# Fitting a minibinder to a helical face of a DUF86 protein

The surface covered by this 64-residue minibinder was a helical face of a DUF86 domain-containing protein from Polyangia. Leucines, alanines and a tryptophan lay there among charged and polar side chains, many of them acidic.

Target sequence: MTQEQLWSKLDVLKANLDKLARVPAGSLEEFTGDFRNVASTLYLLQTSIQALIDLGSVIVASRALPTPRTSHDVFARLEEAELLPPGTAARFSPIVGFRNRVVHLYDRIDERRVYEILTVHRQDLAELADLLLAALEQPES

Starting binder: QMSKKRKRGELRILAYKYVFKIEKEGEKFTAESLRKFLKENLPGYEEKDLKIGEKFVKKILKSR

Modelled complex:
């Protein structure tokens, strides 16, 4: 990954985290009461999770780890290589699963699930970014 | 209010953005310039965040 590519991913993540914090989400009713809350959250979560998967994939490739078969496998490869703490892949599986459903089943989006990701798992975006950047900083030998 | 783990992740992202900025501008890392950058870009900035940010910046510079 070039420095410009890394900058682009981190810029997307920071901007999206700031925007997600502004989405009205005090209750499910407030969140679903305006279609713009749901639509913007879908976009912001999808692009944030994709940026995290892309960052993880670049680390997998740079370390010559086995090629992941799925987005879920990206973090498992890093964990198996001890670049991520034990349990990381399982812990962040819900946000990766969410992104996969949005990409493949967009006509059946469950607004309750979007709300759950926004309110329960939003901090996972920043935490996973922290862990991936720490992995990037590790010596290659 | 932002969790400690979320704030740590945002600080590390901002540490990278800061390093890219100073390298592009040809400037040196200083605590004061980092403080200014964090105040402008980290919601809920507290002065204790500066020490954490400095640690990240130093690690990033060493790894490059």
């Amino acid at each position: 990954m070039t420095q410009e590519q890394l900058w682009s991913k981190l810029d997307v993540l920071k901007a999206n985290l700031d925007k997600l914090a502004r989405v009205p989400a005090g209750s499910l009713e407030e969140f679903t009461g305006d279609f713009r809350n749901v639509a913007s959250t879908l976009y912001l979560l999808q692009t944030s999770i994709q940026a995290l998967i892309d960052l993880g994939s670049v680390i997998v490739a740079s370390r010559a780890l086995p090629t992941p078969r799925t987005s879920h496998d990206v973090f498992a490869r890093l964990e198996e290589a001890e670049l991520l703490p034990p349990g990381t892949a399982a812990r962040f599986s819900p946000i990766v699963g969410f992104r996969n459903r949005v990409v493949h089943l967009y006509d059946r989006i469950d607004e309750r699930r979007v709300y759950e990701i926004l309110t329960v798992h939003r901090q996972d975006l920043a935490e996973l970014a922290d862990l991936l950047l720490a992995a990037l900083e590790q010596p290659e030998s | 209010q932002m969790s400690k783990k979320r704030k740590r992740g945002e600080l590390r992202i901002l540490a990278y953005k800061y390093v890219f900025k100073i390298e592009k501008e040809g400037e040196k890392f200083t605590a004061e310039s980092l403080r200014k950058f964090l105040k402008e870009n980290l919601p809920g900035y507290e002065e204790k965040d500066l020490k954490i940010g400095e640690k990240f910046v130093k690690k990033i510079l060493k790894s490059r």

The binder's first helix supplied most of the interface, reaching from the target's Leu6 and Trp7 across Leu10 and Leu133 to Gln123 and Glu127. Every structure and outcome here reflects a computational prediction, and none was measured in a laboratory. Each round made one change to the working design, meaning the best binder so far, and the change was dropped unless described as kept.

## Round 1: Arg8Tyr

Arg8, in the binder's first helix, lay against the target's Asp130 and formed a salt bridge with it. The Arg8Tyr variant was predicted to bind the target far worse. Tyrosine found no lasting contact, which suggested that a neutral ring could not replace the pairing of opposite charges.

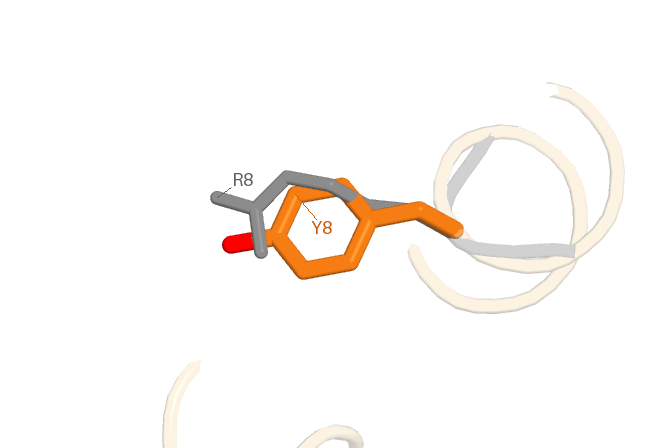
Arg8Tyr, with the old binder overlaid on the new pose, the old side chain gray and the new one orange; target residues, blue in the close-ups, are too distant to appear here. Throughout, dashed lines are the polar contacts of just the one model drawn; the text goes by what most predictions agree on, which may be fewer bonds.

## Round 2: Phe20Met

Further along the same helix, Phe20 rested on the target's Leu6 and Trp7. The predicted effect of Phe20Met was much weaker binding. The variant could not be placed reliably on the target. Methionine is also hydrophobic, but its flexible, unbranched chain may have fitted this patch poorly.

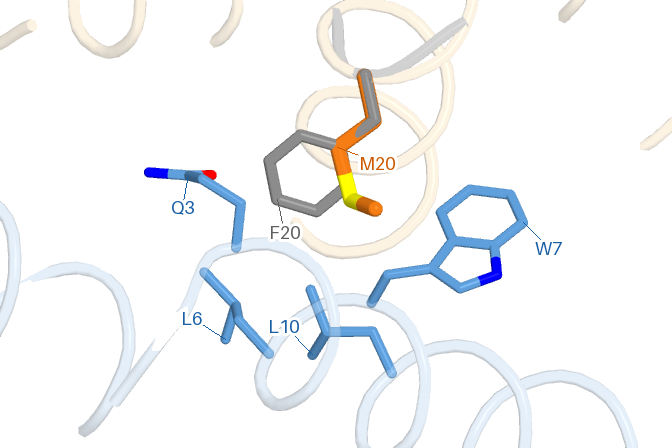
Phe20Met overlaid on the earlier pose, with target Gln3, Leu6, Trp7 and Leu10.

## Round 3: Arg12Tyr

The binder's Arg12, also in the first helix, lay across target Asp130, Leu133 and Ala134 and formed salt bridges with Asp130 and Glu137. With Arg12Tyr in place, computed binding was far weaker than for the working design. No dependable arrangement emerged, plausibly because tyrosine offered those acidic residues no positive charge.

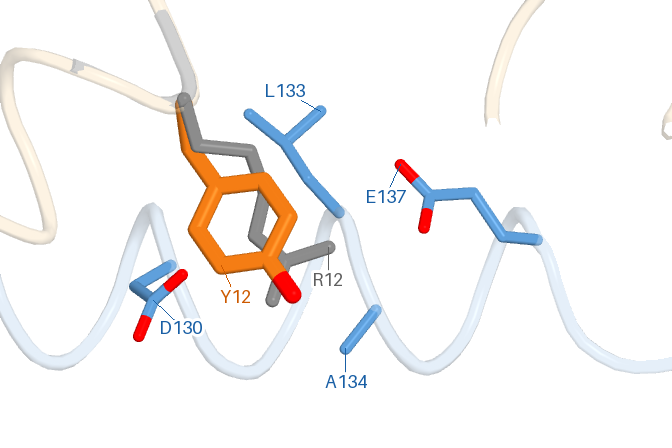
Arg12Tyr overlaid on the earlier pose, with target Asp130, Leu133, Ala134 and Glu137.

## Round 4: Ile60Glu

Ile60, in the binder's third helix, only grazed the target's Glu137. Once Ile60Glu was introduced, the modelled interaction weakened sharply, and the binder's position became uncertain. So faint a contact explained little, although the new acid might have repelled Glu137 or disturbed the binder's own packing.

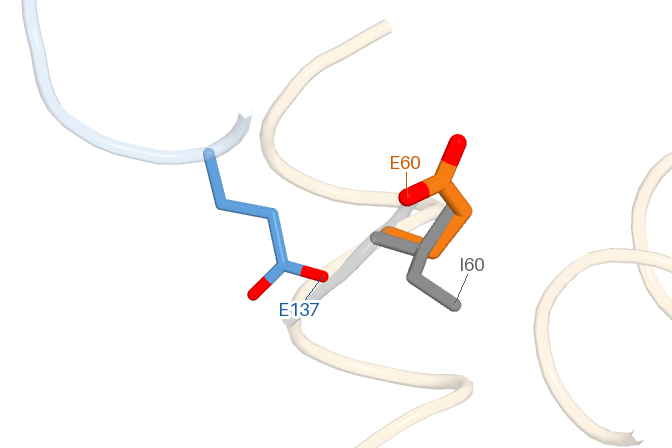
Ile60Glu overlaid on the earlier pose, beside target Glu137.

## Round 5: Phe20Ala

This change cut the binder's Phe20, which covered target Leu6 and Trp7, down to a methyl group. The Phe20Ala variant was expected to bind far worse. It had no trustworthy placement, and alanine was probably too small to cover that nonpolar surface.

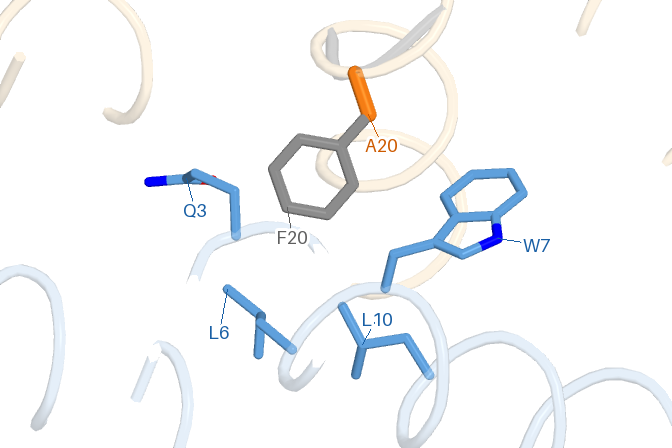
Phe20Ala overlaid on the earlier pose, with target Gln3, Leu6, Trp7 and Leu10.

## Round 6: Lys5Arg

Lys5, early in the binder's first helix, touched target Glu127 and sat near the positive charge of target Arg91. Lys5Arg left predicted binding neither stronger nor weaker. Arginine added a salt bridge to Glu127 but remained close to Arg91. Exposed salt bridges often contribute little because water competes for the charges, which may have applied here.

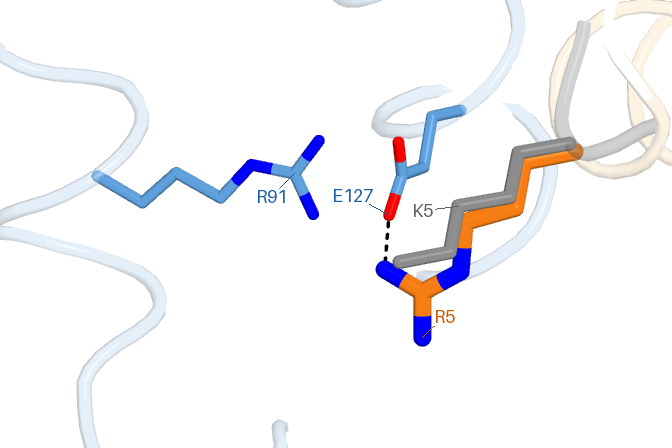
Lys5Arg with target Arg91 and Glu127.

## Round 7: Arg64Asn

Arg64, in the loop ending the binder, made a hydrogen bond to the target's Gln3. With Arg64Asn in place, modelled binding was weaker than for the working design. The binder sat differently, with Asn64 just brushing target Ala15 and Asp18. Asparagine may have lacked the reach or geometry to hold Gln3.

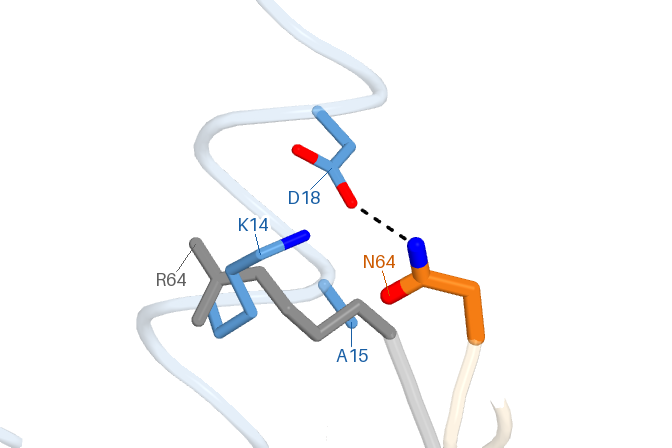
Arg64Asn, with the old binder overlaid on the new pose near target Lys14, Ala15 and Asp18.

## Round 8: Arg12Val

Valine replaced the binder's Arg12, which spanned target Asp130 and Glu137 over Leu133 and Ala134. Once Arg12Val was introduced, the predicted interaction weakened greatly, leaving no reliable picture of the complex. Valine is short, uncharged and poorly suited to helices, and any of these could have contributed.

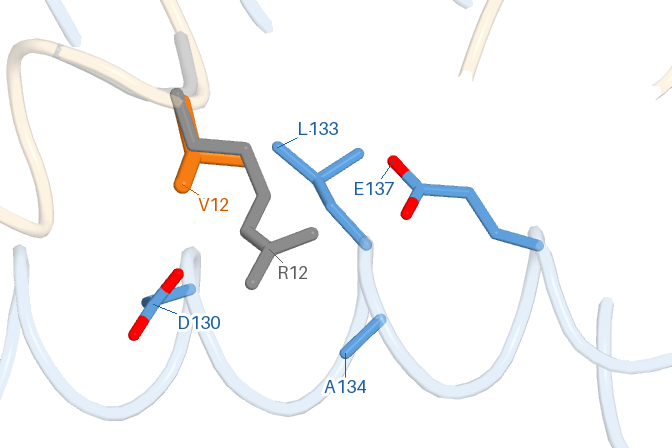
Arg12Val overlaid on the earlier pose, with target Asp130, Leu133, Ala134 and Glu137.

## Round 9: Lys17Met

Lys17, in the binder's first helix, leaned on target Trp7 and Lys14 and formed a salt bridge with Asp11. The Lys17Met variant was predicted to bind better, and the change was kept. Methionine nestled against target Trp7, Leu10, Asp11 and Lys14. Nonpolar packing, perhaps helped by removing a positive charge beside Lys14, apparently outweighed the lost salt bridge.

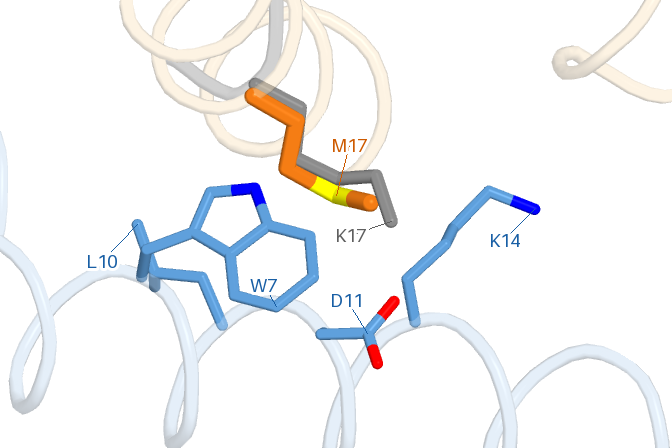
Lys17Met with target Trp7, Leu10, Asp11 and Lys14.

## Round 10: Arg6Gln

The binder's Arg6, in the first helix, contacted target Gln123 and Ala126 but lay near the similarly charged Arg122. The computed effect of Arg6Gln was stronger binding, so it was kept alongside Lys17Met. Glutamine preserved the packing and probably relieved the repulsion. Elsewhere, binder Ser3 gained a hydrogen bond to target Gln123, and binder Glu10 a salt bridge with target Lys14.

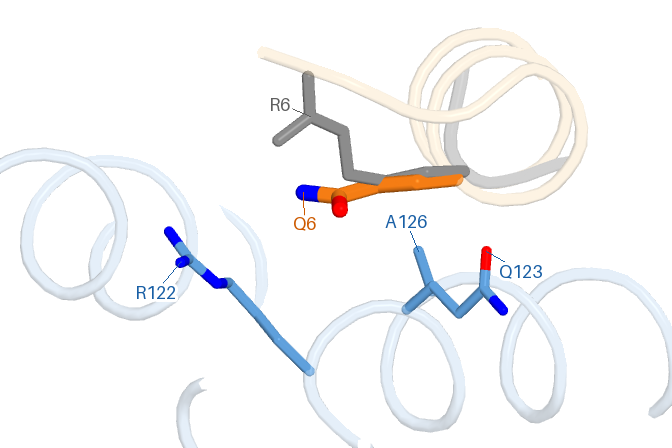
Arg6Gln with target Arg122, Gln123 and Ala126.

## Round 11: Tyr16His

Tyr16, in the binder's first helix, lay against target Leu6, Leu10, Leu133 and Glu137, with a hydrogen bond to the last. With Tyr16His in place, predicted binding was stronger than for the working design, and this change too was kept.

Histidine retained the hydrogen bond and the packing against Leu10 and Leu133. The binder's Ile60 and Ser63 now settled against target Glu137, while its Met17 lost contact with target Lys14. The smaller ring may have let the binder's far end approach more closely.

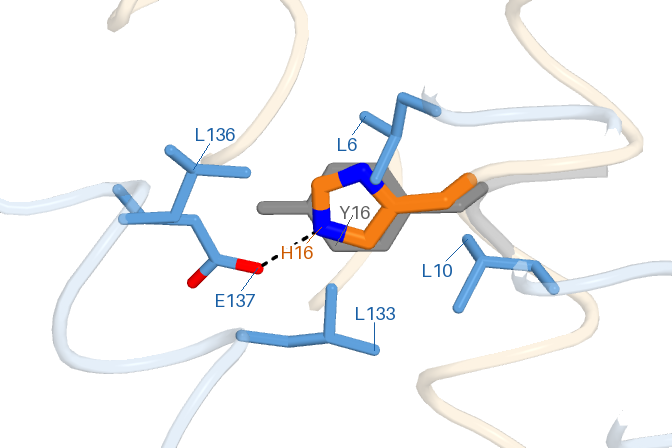
Tyr16His with target Leu6, Leu10, Leu133, Leu136 and Glu137.

## Round 12: Gln6Glu

The binder's new Gln6 rested on target Gln123 and Ala126. Once Gln6Glu was introduced, the modelled interaction stayed about as strong. Glutamate held those contacts and added a salt bridge with target Arg122. Together with round 10, this suggested that removing the positive charge mattered more than supplying a negative one.

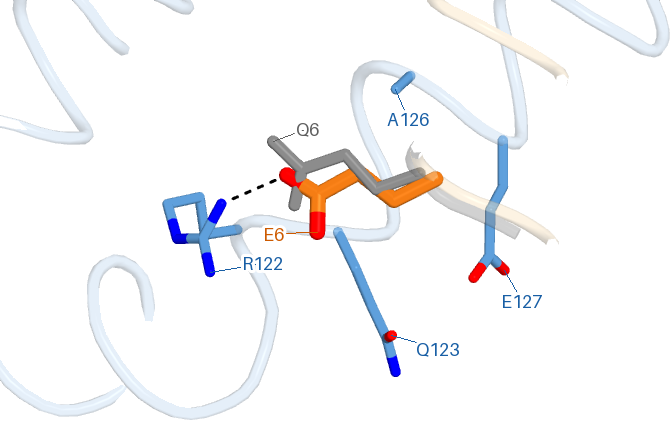
Gln6Glu with target Arg122, Gln123, Ala126 and Glu127.

## Round 13: Phe20Leu

In the working design, Phe20 now touched target Gln3, Glu4 and Trp7. The Phe20Leu variant was predicted to bind about as well. Leucine met Gln3, Leu6 and Trp7, and the hydrogen bond to target Gln3 passed from binder Arg64 to binder Glu23. Leucine's branched bulk may have filled the space better than methionine or alanine, although those were tried in the starting design.

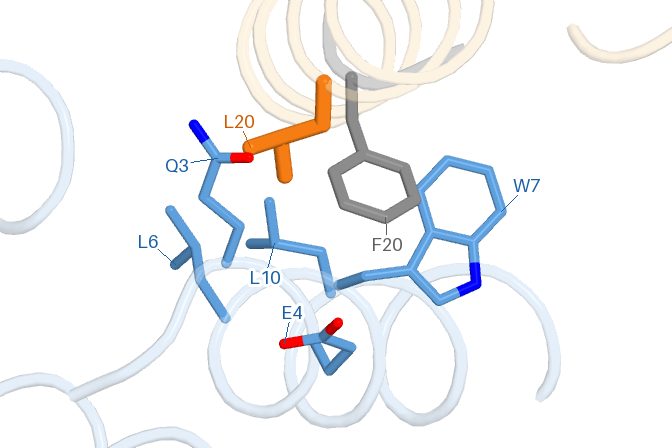
Phe20Leu with target Gln3, Glu4, Leu6, Trp7 and Leu10.

## Round 14: Leu14Gln

The binder's Leu14, in the first helix, pressed against the target's Lys14. The expected effect of Leu14Gln was far weaker binding. Glutamine still touched that lysine, but the lysine lost its salt bridge with binder Glu10 and its backbone hydrogen bond with binder Asn41. Leucine's nonpolar bulk had probably held these partners in position.

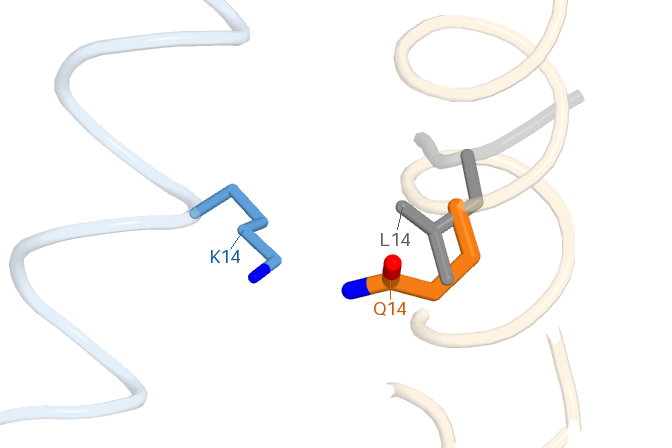
Leu14Gln beside target Lys14.

## Round 15: Arg64His

The binder's terminal Arg64 still made its hydrogen bond to target Gln3. With Arg64His in place, computed binding was about the same as for the working design. Histidine preserved the bond that asparagine had lost in the starting design, so reaching Gln3 seemed more important than arginine's charge.

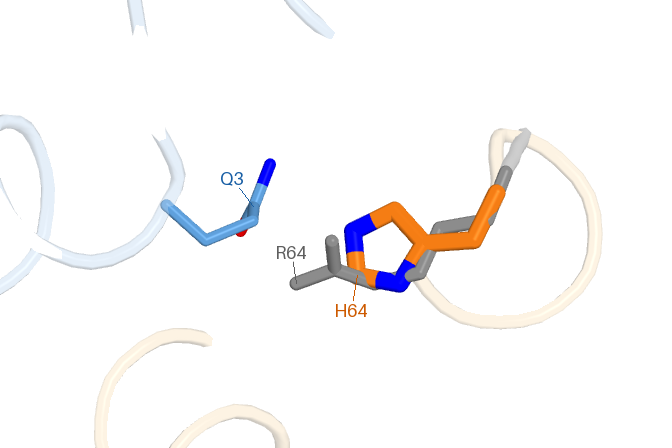
Arg64His beside target Gln3.

## Round 16: Arg12Asp

This change reversed the charge of the binder's Arg12, the partner of target Asp130 and Glu137. Once Arg12Asp was introduced, the predicted interaction weakened severely, and the binder could not be positioned with confidence. Repulsion between acids was likely, but neutral tyrosine and valine had also fared badly, pointing to the loss of a long, positive side chain as the shared cause.

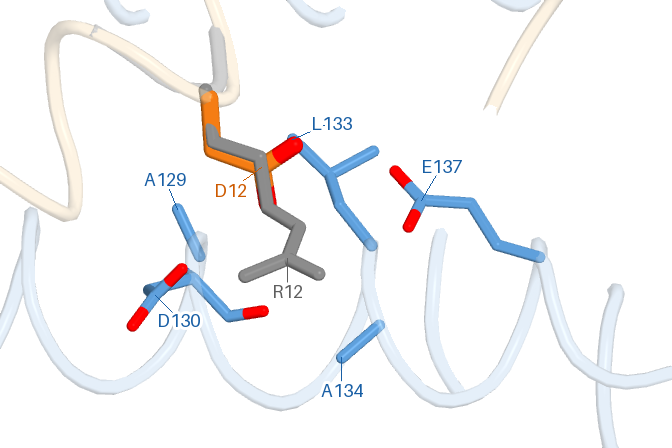
Arg12Asp overlaid on the earlier pose, with target Ala129, Asp130, Leu133, Ala134 and Glu137.

## Round 17: Asn41Gln

Asn41, in the binder's second helix, made a hydrogen bond through its backbone to target Lys14. The Asn41Gln variant was modelled as binding about equally well. The bond persisted, presumably because lengthening the side chain left the backbone in place.

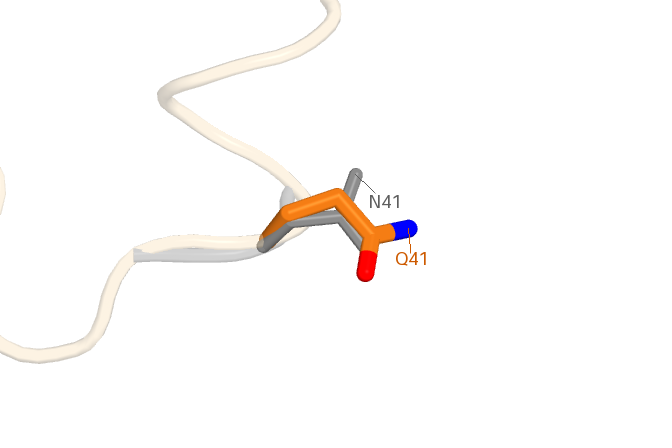
Asn41Gln, with no target residue near enough to be drawn.

## Round 18: Lys24Ile

Lys24, in the binder's first helix, had no consistent contact with the target. The predicted effect of Lys24Ile was much weaker binding, with no reliable placement of the binder. The contacts did not explain this result.

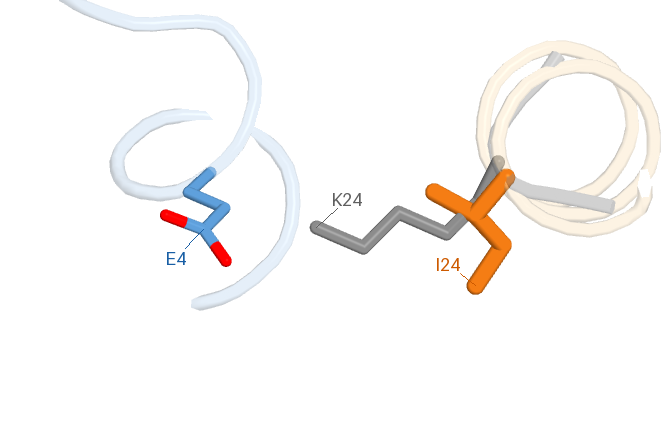
Lys24Ile overlaid on the earlier pose, near target Glu4.

## The final design

The best design carried Lys17Met, Arg6Gln and Tyr16His. It was predicted to bind far better than the starting binder, and its interface was modelled with confidence.

Final binder: QMSKKQKRGELRILAHMYVFKIEKEGEKFTAESLRKFLKENLPGYEEKDLKIGEKFVKKILKSR

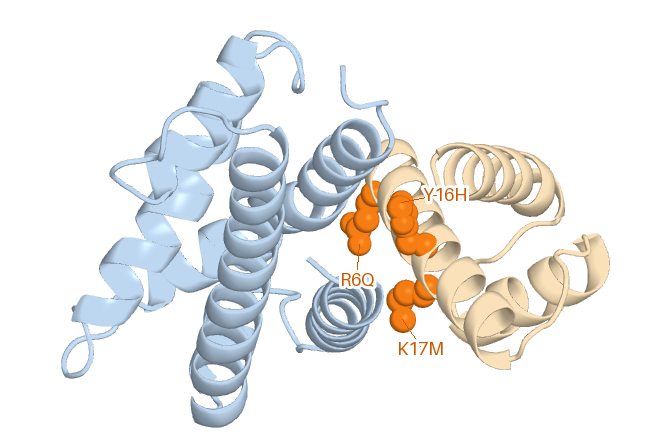
The whole final complex, with the target pale blue, the binder pale orange, and the changed side chains Gln6, His16 and Met17 as orange spheres.

## What this target wants from a binder

The predictions favored a helix that covered the target's nonpolar residues and matched the charges around them. On the acidic side, they favored long, positive side chains: binder Arg8 against target Asp130, and binder Arg12 between target Asp130 and Glu137. Near target Arg122, they preferred glutamine or glutamate to arginine at binder position 6.

Around target Trp7 and Leu10, they favored methionine over lysine at binder position 17, and phenylalanine or leucine at 20. Histidine at 16 combined packing with a hydrogen bond to target Glu137, and leucine at 14 appeared to support the polar contacts around target Lys14. Binder Ile13 also sat on nonpolar surface but was never varied. There was more latitude at the binder's edges, with lysine or arginine at 5, asparagine or glutamine at 41, and arginine or histidine at 64.

The predictions argued against removing the binder's positive charge at 8 or 12, and against glutamine at 14, methionine or alanine at 20, and asparagine at 64. They also disfavored glutamate at 60 and isoleucine at 24, so having little contact with the target did not make a position safe to change.